# Side-chain swaps in a minibinder for an RND transporter

The target is an RND transporter from Pseudomonadota, possibly a single domain of it: MKKLLIAGLLGSCLSLSAHASDEHAGHHGAVQTEASMSQGEVRKVDMASGKVTLRHGPIANLGMPPMTMVFTAKDKSQLEGLAVGDKVQFAADKEGSQYVVTELKAAD

The starting binder is: SSRRERREEMKEEMLNFLKSNGFSEQAIAFFENQFREFQEMEFSDEEFEQFMSEMMAFLLEMKRNDG

All structures and binding outcomes here are computed, not measured.

1. The first design swaps F43V in a binder loop, where F43 only grazes target R43 and T53. Binding is predicted to improve over the starting design, and this variant becomes the incumbent. V43 makes no steady contact, but the binder shifts and its E54 gains a salt bridge with target R55. Removing the bulky ring may allow a better seating.

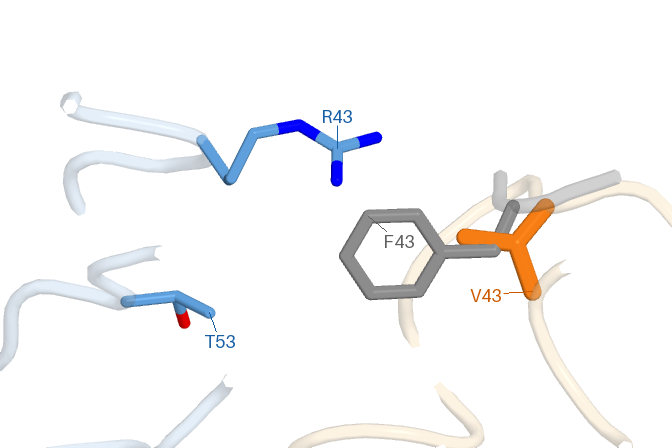
F43V near target R43 and T53, with the old side chain gray, the new one orange and target residues blue. These views use one predicted model apiece and draw its polar contacts as dashes; a bond that most other predictions lack is treated as absent in the text.

2. E54L, in binder helix 3, replaces the glutamate that pairs with target R55 and packs on M67. The mutant should bind less avidly than the incumbent and is set aside. Leucine still touches M67 but has no charge, so the lost salt bridge is the likely cost.

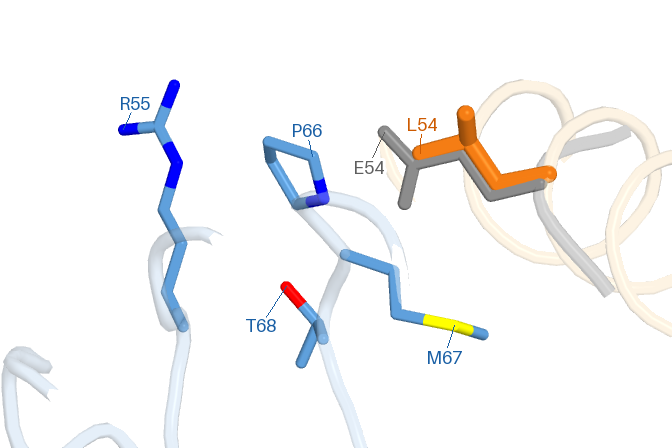
E54L with target R55, P66, M67 and T68.

3. M41Y, in binder helix 2, changes a methionine lying against target R43, K44 and T53. The swap is predicted to destabilize the complex and is dropped. Y41 touches R43 and K44 and hydrogen-bonds to the R43 backbone, but leaves T53. A rigid ring probably fits this strand surface less well than a flexible chain.

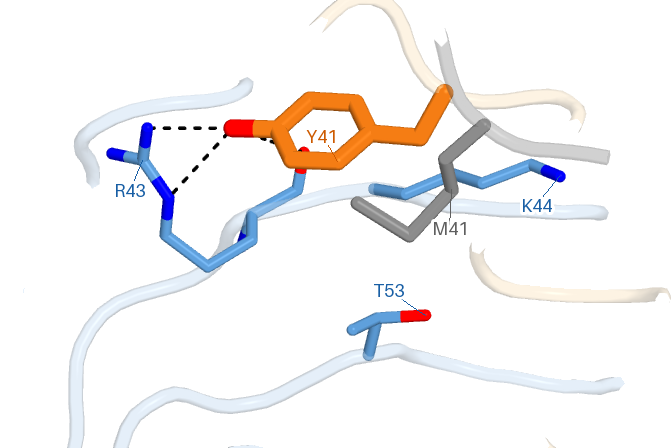
M41Y with target R43, K44 and T53.

4. Q34V, in helix 2, replaces a glutamine that packs on target V70 and hydrogen-bonds to its backbone. The modelled grip loosens greatly, and the incumbent stays. Valine still touches V70, but the hydrogen bond is gone and the binder shifts. That bond probably fixes the helix against the target strand.

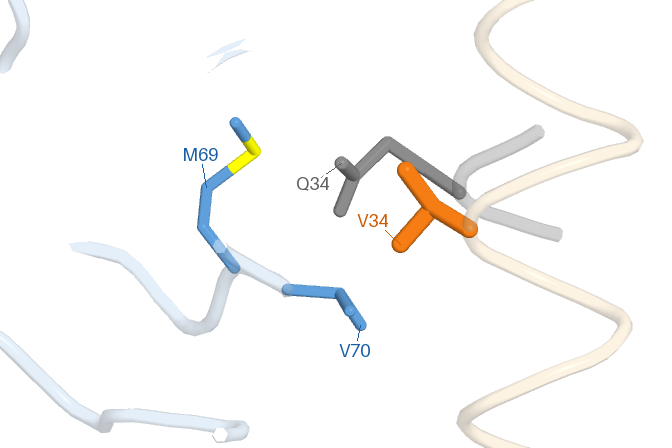
Q34V with target M69 and V70.

5. This design combines E37R and E40A in helix 2 with E47Q in helix 3. Binder E37 rests on target V70, while E40 and E47 form salt bridges with target K44 and R43, respectively. Carrying these swaps, the binder is predicted to be severely impaired, so none is kept. No reliable docking emerges. Removing acids and adding an arginine plausibly works against this basic surface, though no single swap can be blamed.

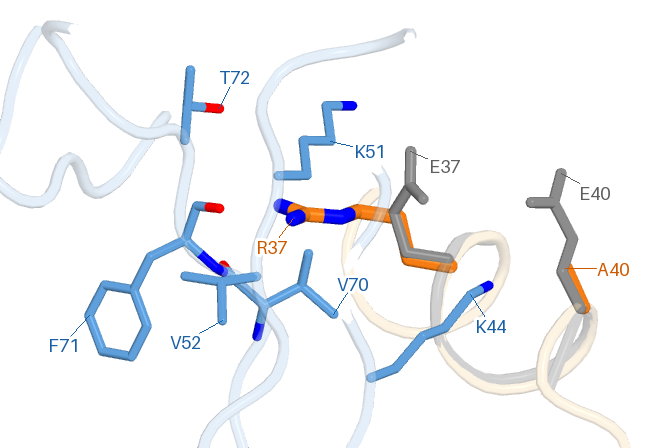
E37R and E40A laid onto the earlier design's pose, near target K44, K51 and V70.

6. F30Y, E37Q and E54M come together. Binder F30, in helix 2, packs on target M69 and Y99, E37 touches V70, and E54 contacts R55 and M67. For predicted binding, the combination is very harmful and is discarded. The model cannot place the binder with confidence. Lost negative charge or a hydroxyl in a nonpolar contact could be responsible, but the effects cannot be separated.

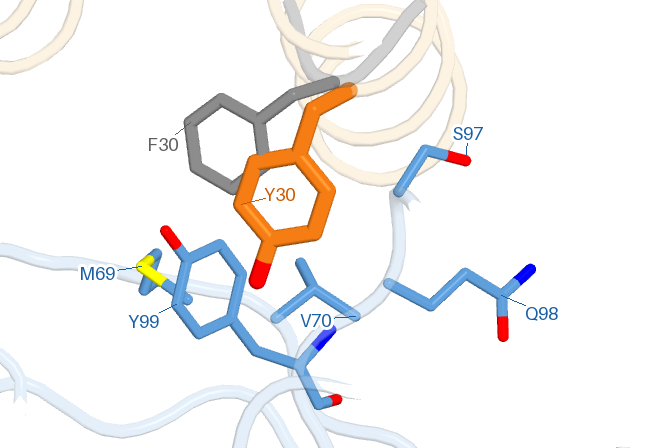
F30Y laid onto the earlier design's pose, near target M69, S97 and Y99.

7. F30M alone replaces the ring that packs on target M69 and Y99. Computed binding improves, making this the incumbent. M30 lies against target S97 and Y99, and binder E40 loses its salt bridge with target K44. Methionine may adapt better to this pose, but the contacts do not clearly explain the gain.

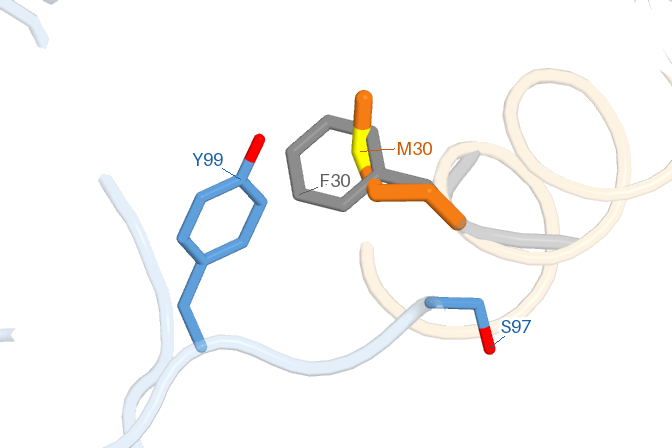
F30M with target S97 and Y99, the old binder laid onto the new pose.

8. Q34W replaces the glutamine that now touches target M69 and V70 and still bonds to the V70 backbone. The mutant should bind far less avidly, and Q34 is retained. No dependable pose is found. The large indole probably cannot fit where the slender amide makes its hydrogen bond.

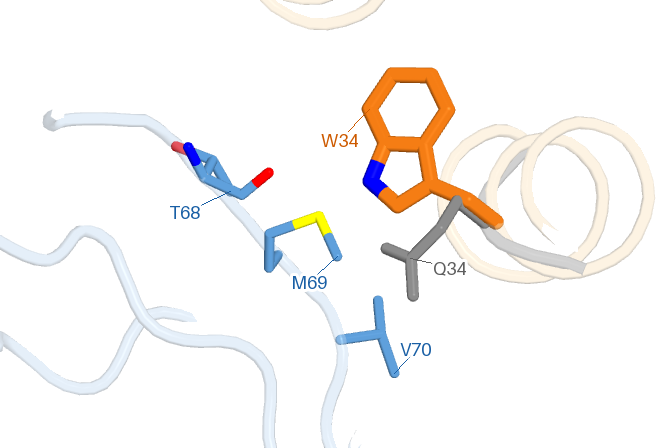
Q34W laid onto the earlier design's pose, with target T68, M69 and V70.

9. E37D shortens a binder acid that now packs on target K51 and V70 and forms a salt bridge with K51. The swap is predicted to stabilize the complex and joins the incumbent. D37 keeps the same contacts. A shorter side chain may give up less freedom on binding, although the contacts themselves show no cause.

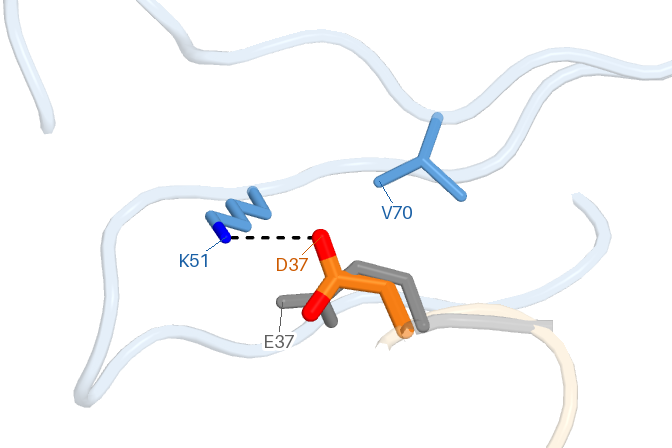
E37D with target K51 and V70.

10. E54D shortens the binder acid that pairs with target R55 and touches M67. The predicted grip loosens, so E54 stays. Aspartate keeps the M67 contact but loses the salt bridge, as leucine did. In this pose, reaching R55 seems to take length as well as charge.

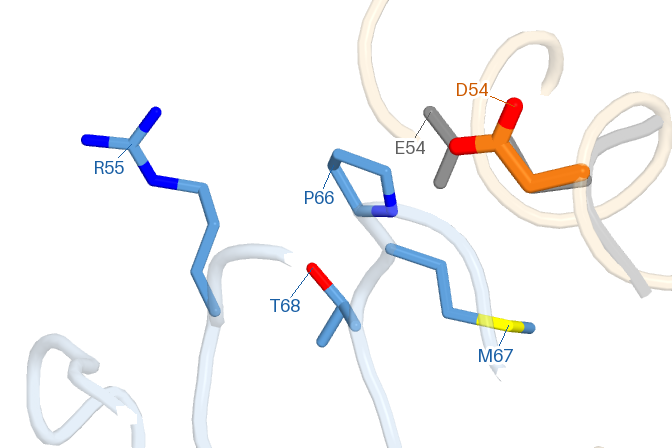
E54D with target R55, P66, M67 and T68.

11. Q34R puts a long, charged side chain in place of the glutamine that touches target M69 and bonds to the V70 backbone. Carrying it, the binder is expected to be greatly impaired, and the swap is rejected. The model finds no convincing placement. Arginine can donate hydrogen bonds, but like valine and tryptophan it apparently cannot reproduce the fit of glutamine.

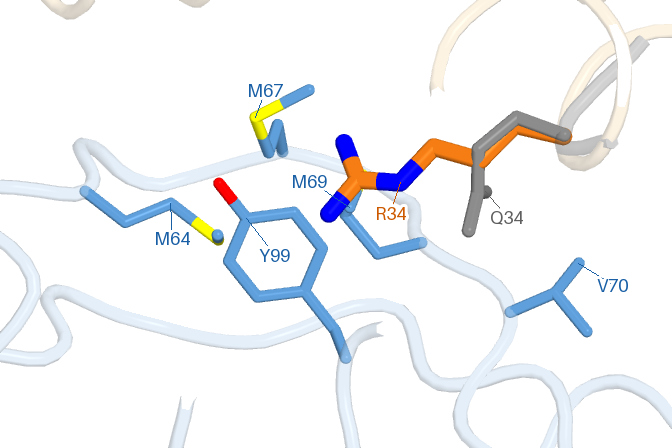
Q34R laid onto the earlier design's pose, near target M67, M69, V70 and Y99.

12. F58Y, in helix 3, adds a hydroxyl to a ring that packs on target M64, P65, M67 and Y99. For predicted binding, the swap is about neutral, and the incumbent stands. Y58 keeps that packing and hydrogen-bonds to Y99. The new bond may merely repay the cost of taking the hydroxyl out of water.

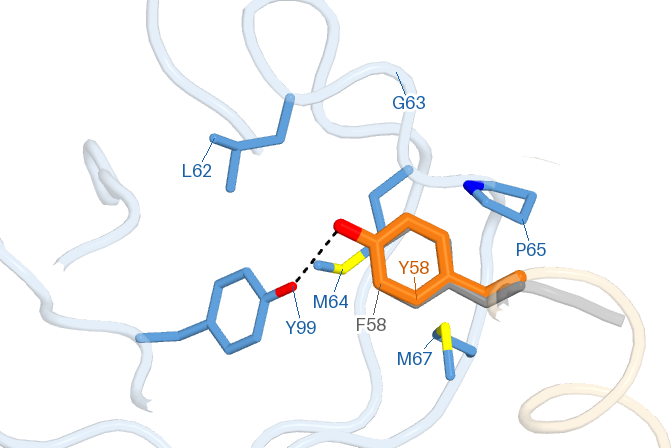
F58Y with target M64, P65, M67 and Y99.

13. This design combines Q26E, E47D and F58Y. Binder Q26, in helix 2, touches target G96 and S97, E47 pairs with R43, and F58 sits against M64, P65, M67 and Y99. Binding is predicted to improve, and all three swaps enter the incumbent. E26 has no steady contact, D47 keeps the salt bridge and packs on R43, and Y58 leaves Y99. The binder shifts, bringing its M30 onto target M69 and its F38 onto T53 and M69. Binder M30 leaves target S97, M41 leaves T53, and E54 loses its bridge to R55. F58Y alone changed little, so the other swaps probably contribute, but their shares are unknown.

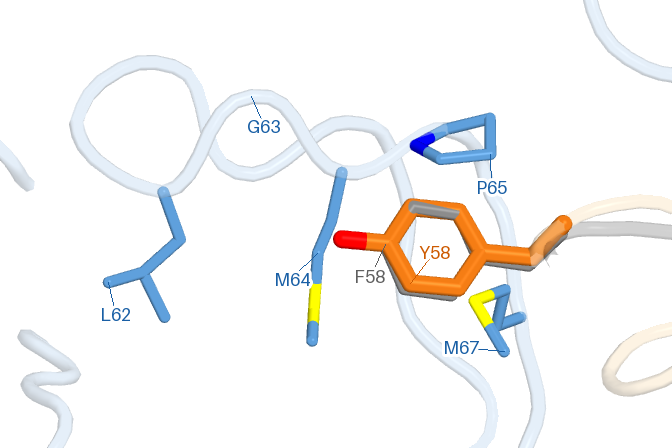
F58Y with target M64, P65 and M67, the old binder laid onto the new pose.

14. M30F restores the original ring where binder M30 now packs on target M69 and Y99. The mutant should bind about as well as the incumbent, which keeps M30. F30 holds those contacts and also reaches target M64. The earlier advantage of methionine therefore seems to depend on the surrounding pose.

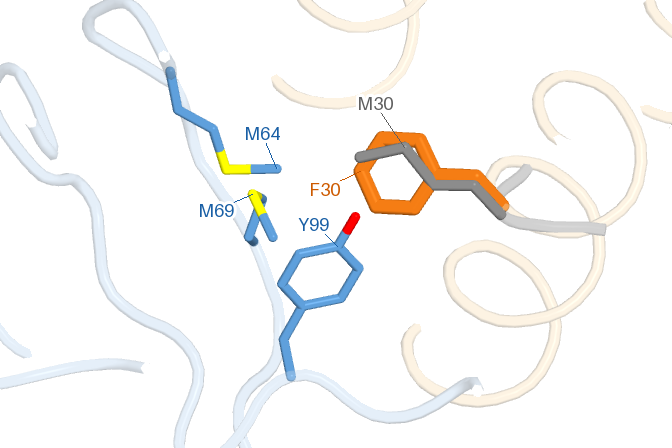
M30F with target M64, M69 and Y99.

15. S53P changes a serine in binder helix 3 that has no steady target contact. The swap is predicted to destabilize the complex severely and is dropped. P53 makes no steady contact either, while binder M30 loses target M69 and M41 gains D46. Proline lacks the backbone NH that a helix needs, so it probably distorts the support for nearby interface residues.

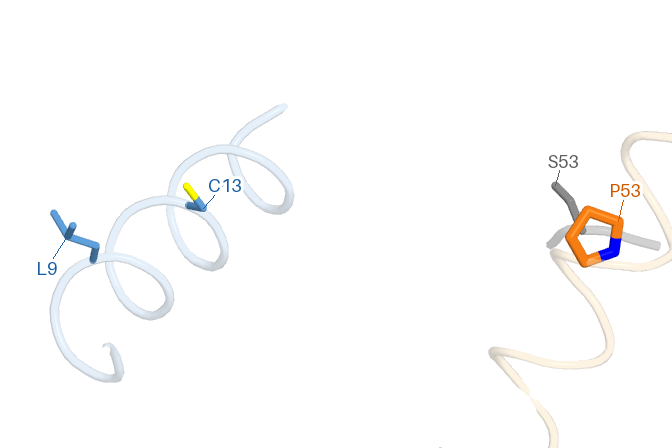
S53P with target L9 and C13.

16. E54D is tried on the present incumbent, whose E54 packs on target M67 and hydrogen-bonds to both the backbone and side chain of T68. The modelled grip neither tightens nor loosens appreciably, and the swap is not adopted. D54 keeps M67 and the backbone bond, losing only the side-chain bond. Unlike in design 10, there is no R55 salt bridge to lose, which likely explains the tolerance.

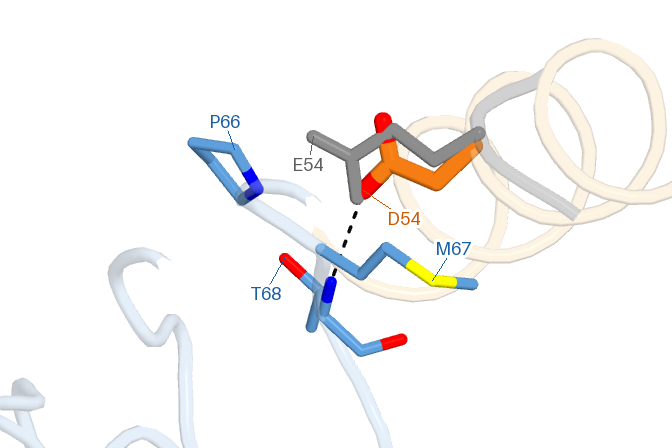
E54D with target P66, M67 and T68.

17. A29R and R36D in helix 2 accompany Q50D in helix 3. Binder A29 and R36 have no steady target contact, and Q50 only brushes target R55 and T68. Carrying these swaps, the binder is essentially unchanged in predicted binding, so the incumbent remains. R29 touches target S97, D50 forms a salt bridge with R55, and D36 stays free. The new contacts may be worth little, or the swaps may offset one another.

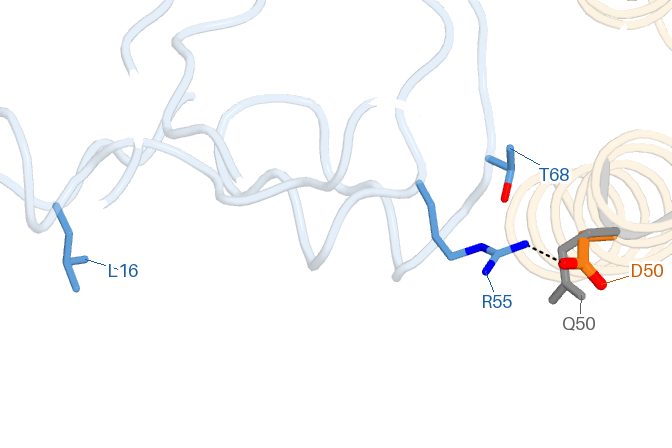
Q50D with target L16, R55 and T68.

18. This design combines F38V, E49Q and E54D. Binder F38, in helix 2, packs on target T53, T68, M69 and V70. E49, in helix 3, has no steady contact, and E54 holds target M67 and T68. For predicted binding, the combination is beneficial and becomes the incumbent. V38 only skims V70, Q49 stays free, and D54 keeps M67 and the T68 backbone bond. Binder Q50 gains packing on target T68, while V43 leaves K44. E54D alone was neutral, which points to the other swaps or their interplay. A smaller residue 38 may let the helices settle, but the contacts do not establish this.

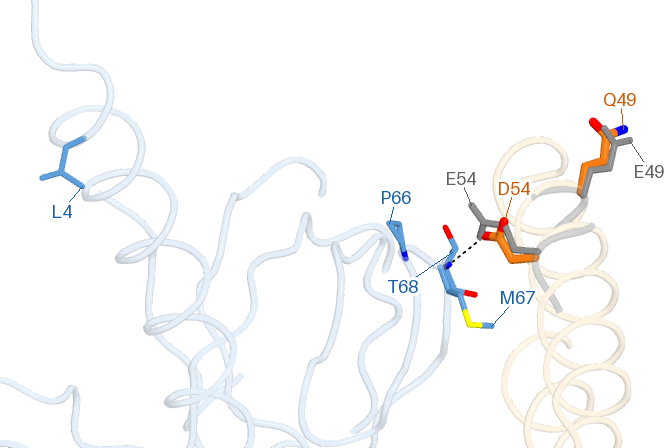
E54D and E49Q with target L4, P66, M67 and T68.

Design 18 is the best overall, with a confidently modelled interface and far better predicted binding than the start. It carries Q26E, F30M, E37D, F38V, F43V, E47D, E49Q, E54D and F58Y.

Its sequence is: SSRRERREEMKEEMLNFLKSNGFSEEAIAMFENQFRDVQEMEVSDEDFQQFMSDMMAYLLEMKRNDG

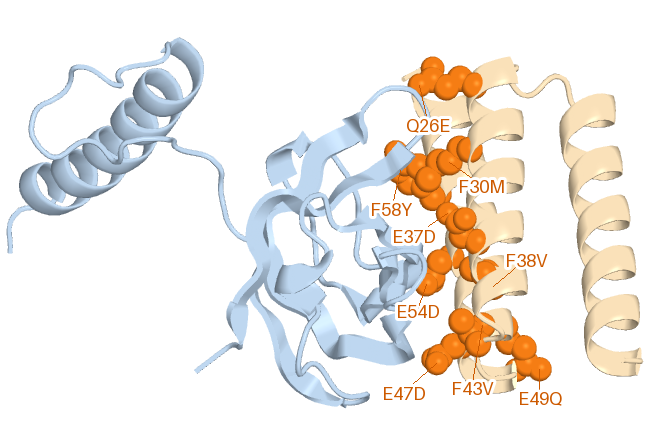
The final complex, with the target pale blue, the binder pale orange and side chains that differ from the start shown as orange spheres.

The predictions favor a binder that hydrogen-bonds to the backbone of the target strand running from M67 to V70. Binder Q34 bonds to V70, and every replacement tried is strongly disfavored. An acid at binder position 54 bonds to T68. Aspartate suffices in the later pose, whereas glutamate is preferred when it reaches target R55.

Around these bonds, the predictions favor nonpolar packing: methionine or phenylalanine at binder position 30 against target M69 and Y99, and an aromatic ring at 58 against M64, P65 and M67. Flexible M41 is preferred over tyrosine along the target strands bearing K44 and K51. Valine is favored over phenylalanine at binder position 43 and, in combination with other swaps, is accommodated at 38.

The target's basic residues are best met by acids. In the final model, binder D37 pairs with target K51, D47 with R43, and E26 with K94. The predictions argue against replacing Q34, removing several interface acids at once, or putting proline at position 53 in helix 3. An added hydrogen bond or salt bridge does not by itself ensure better predicted binding.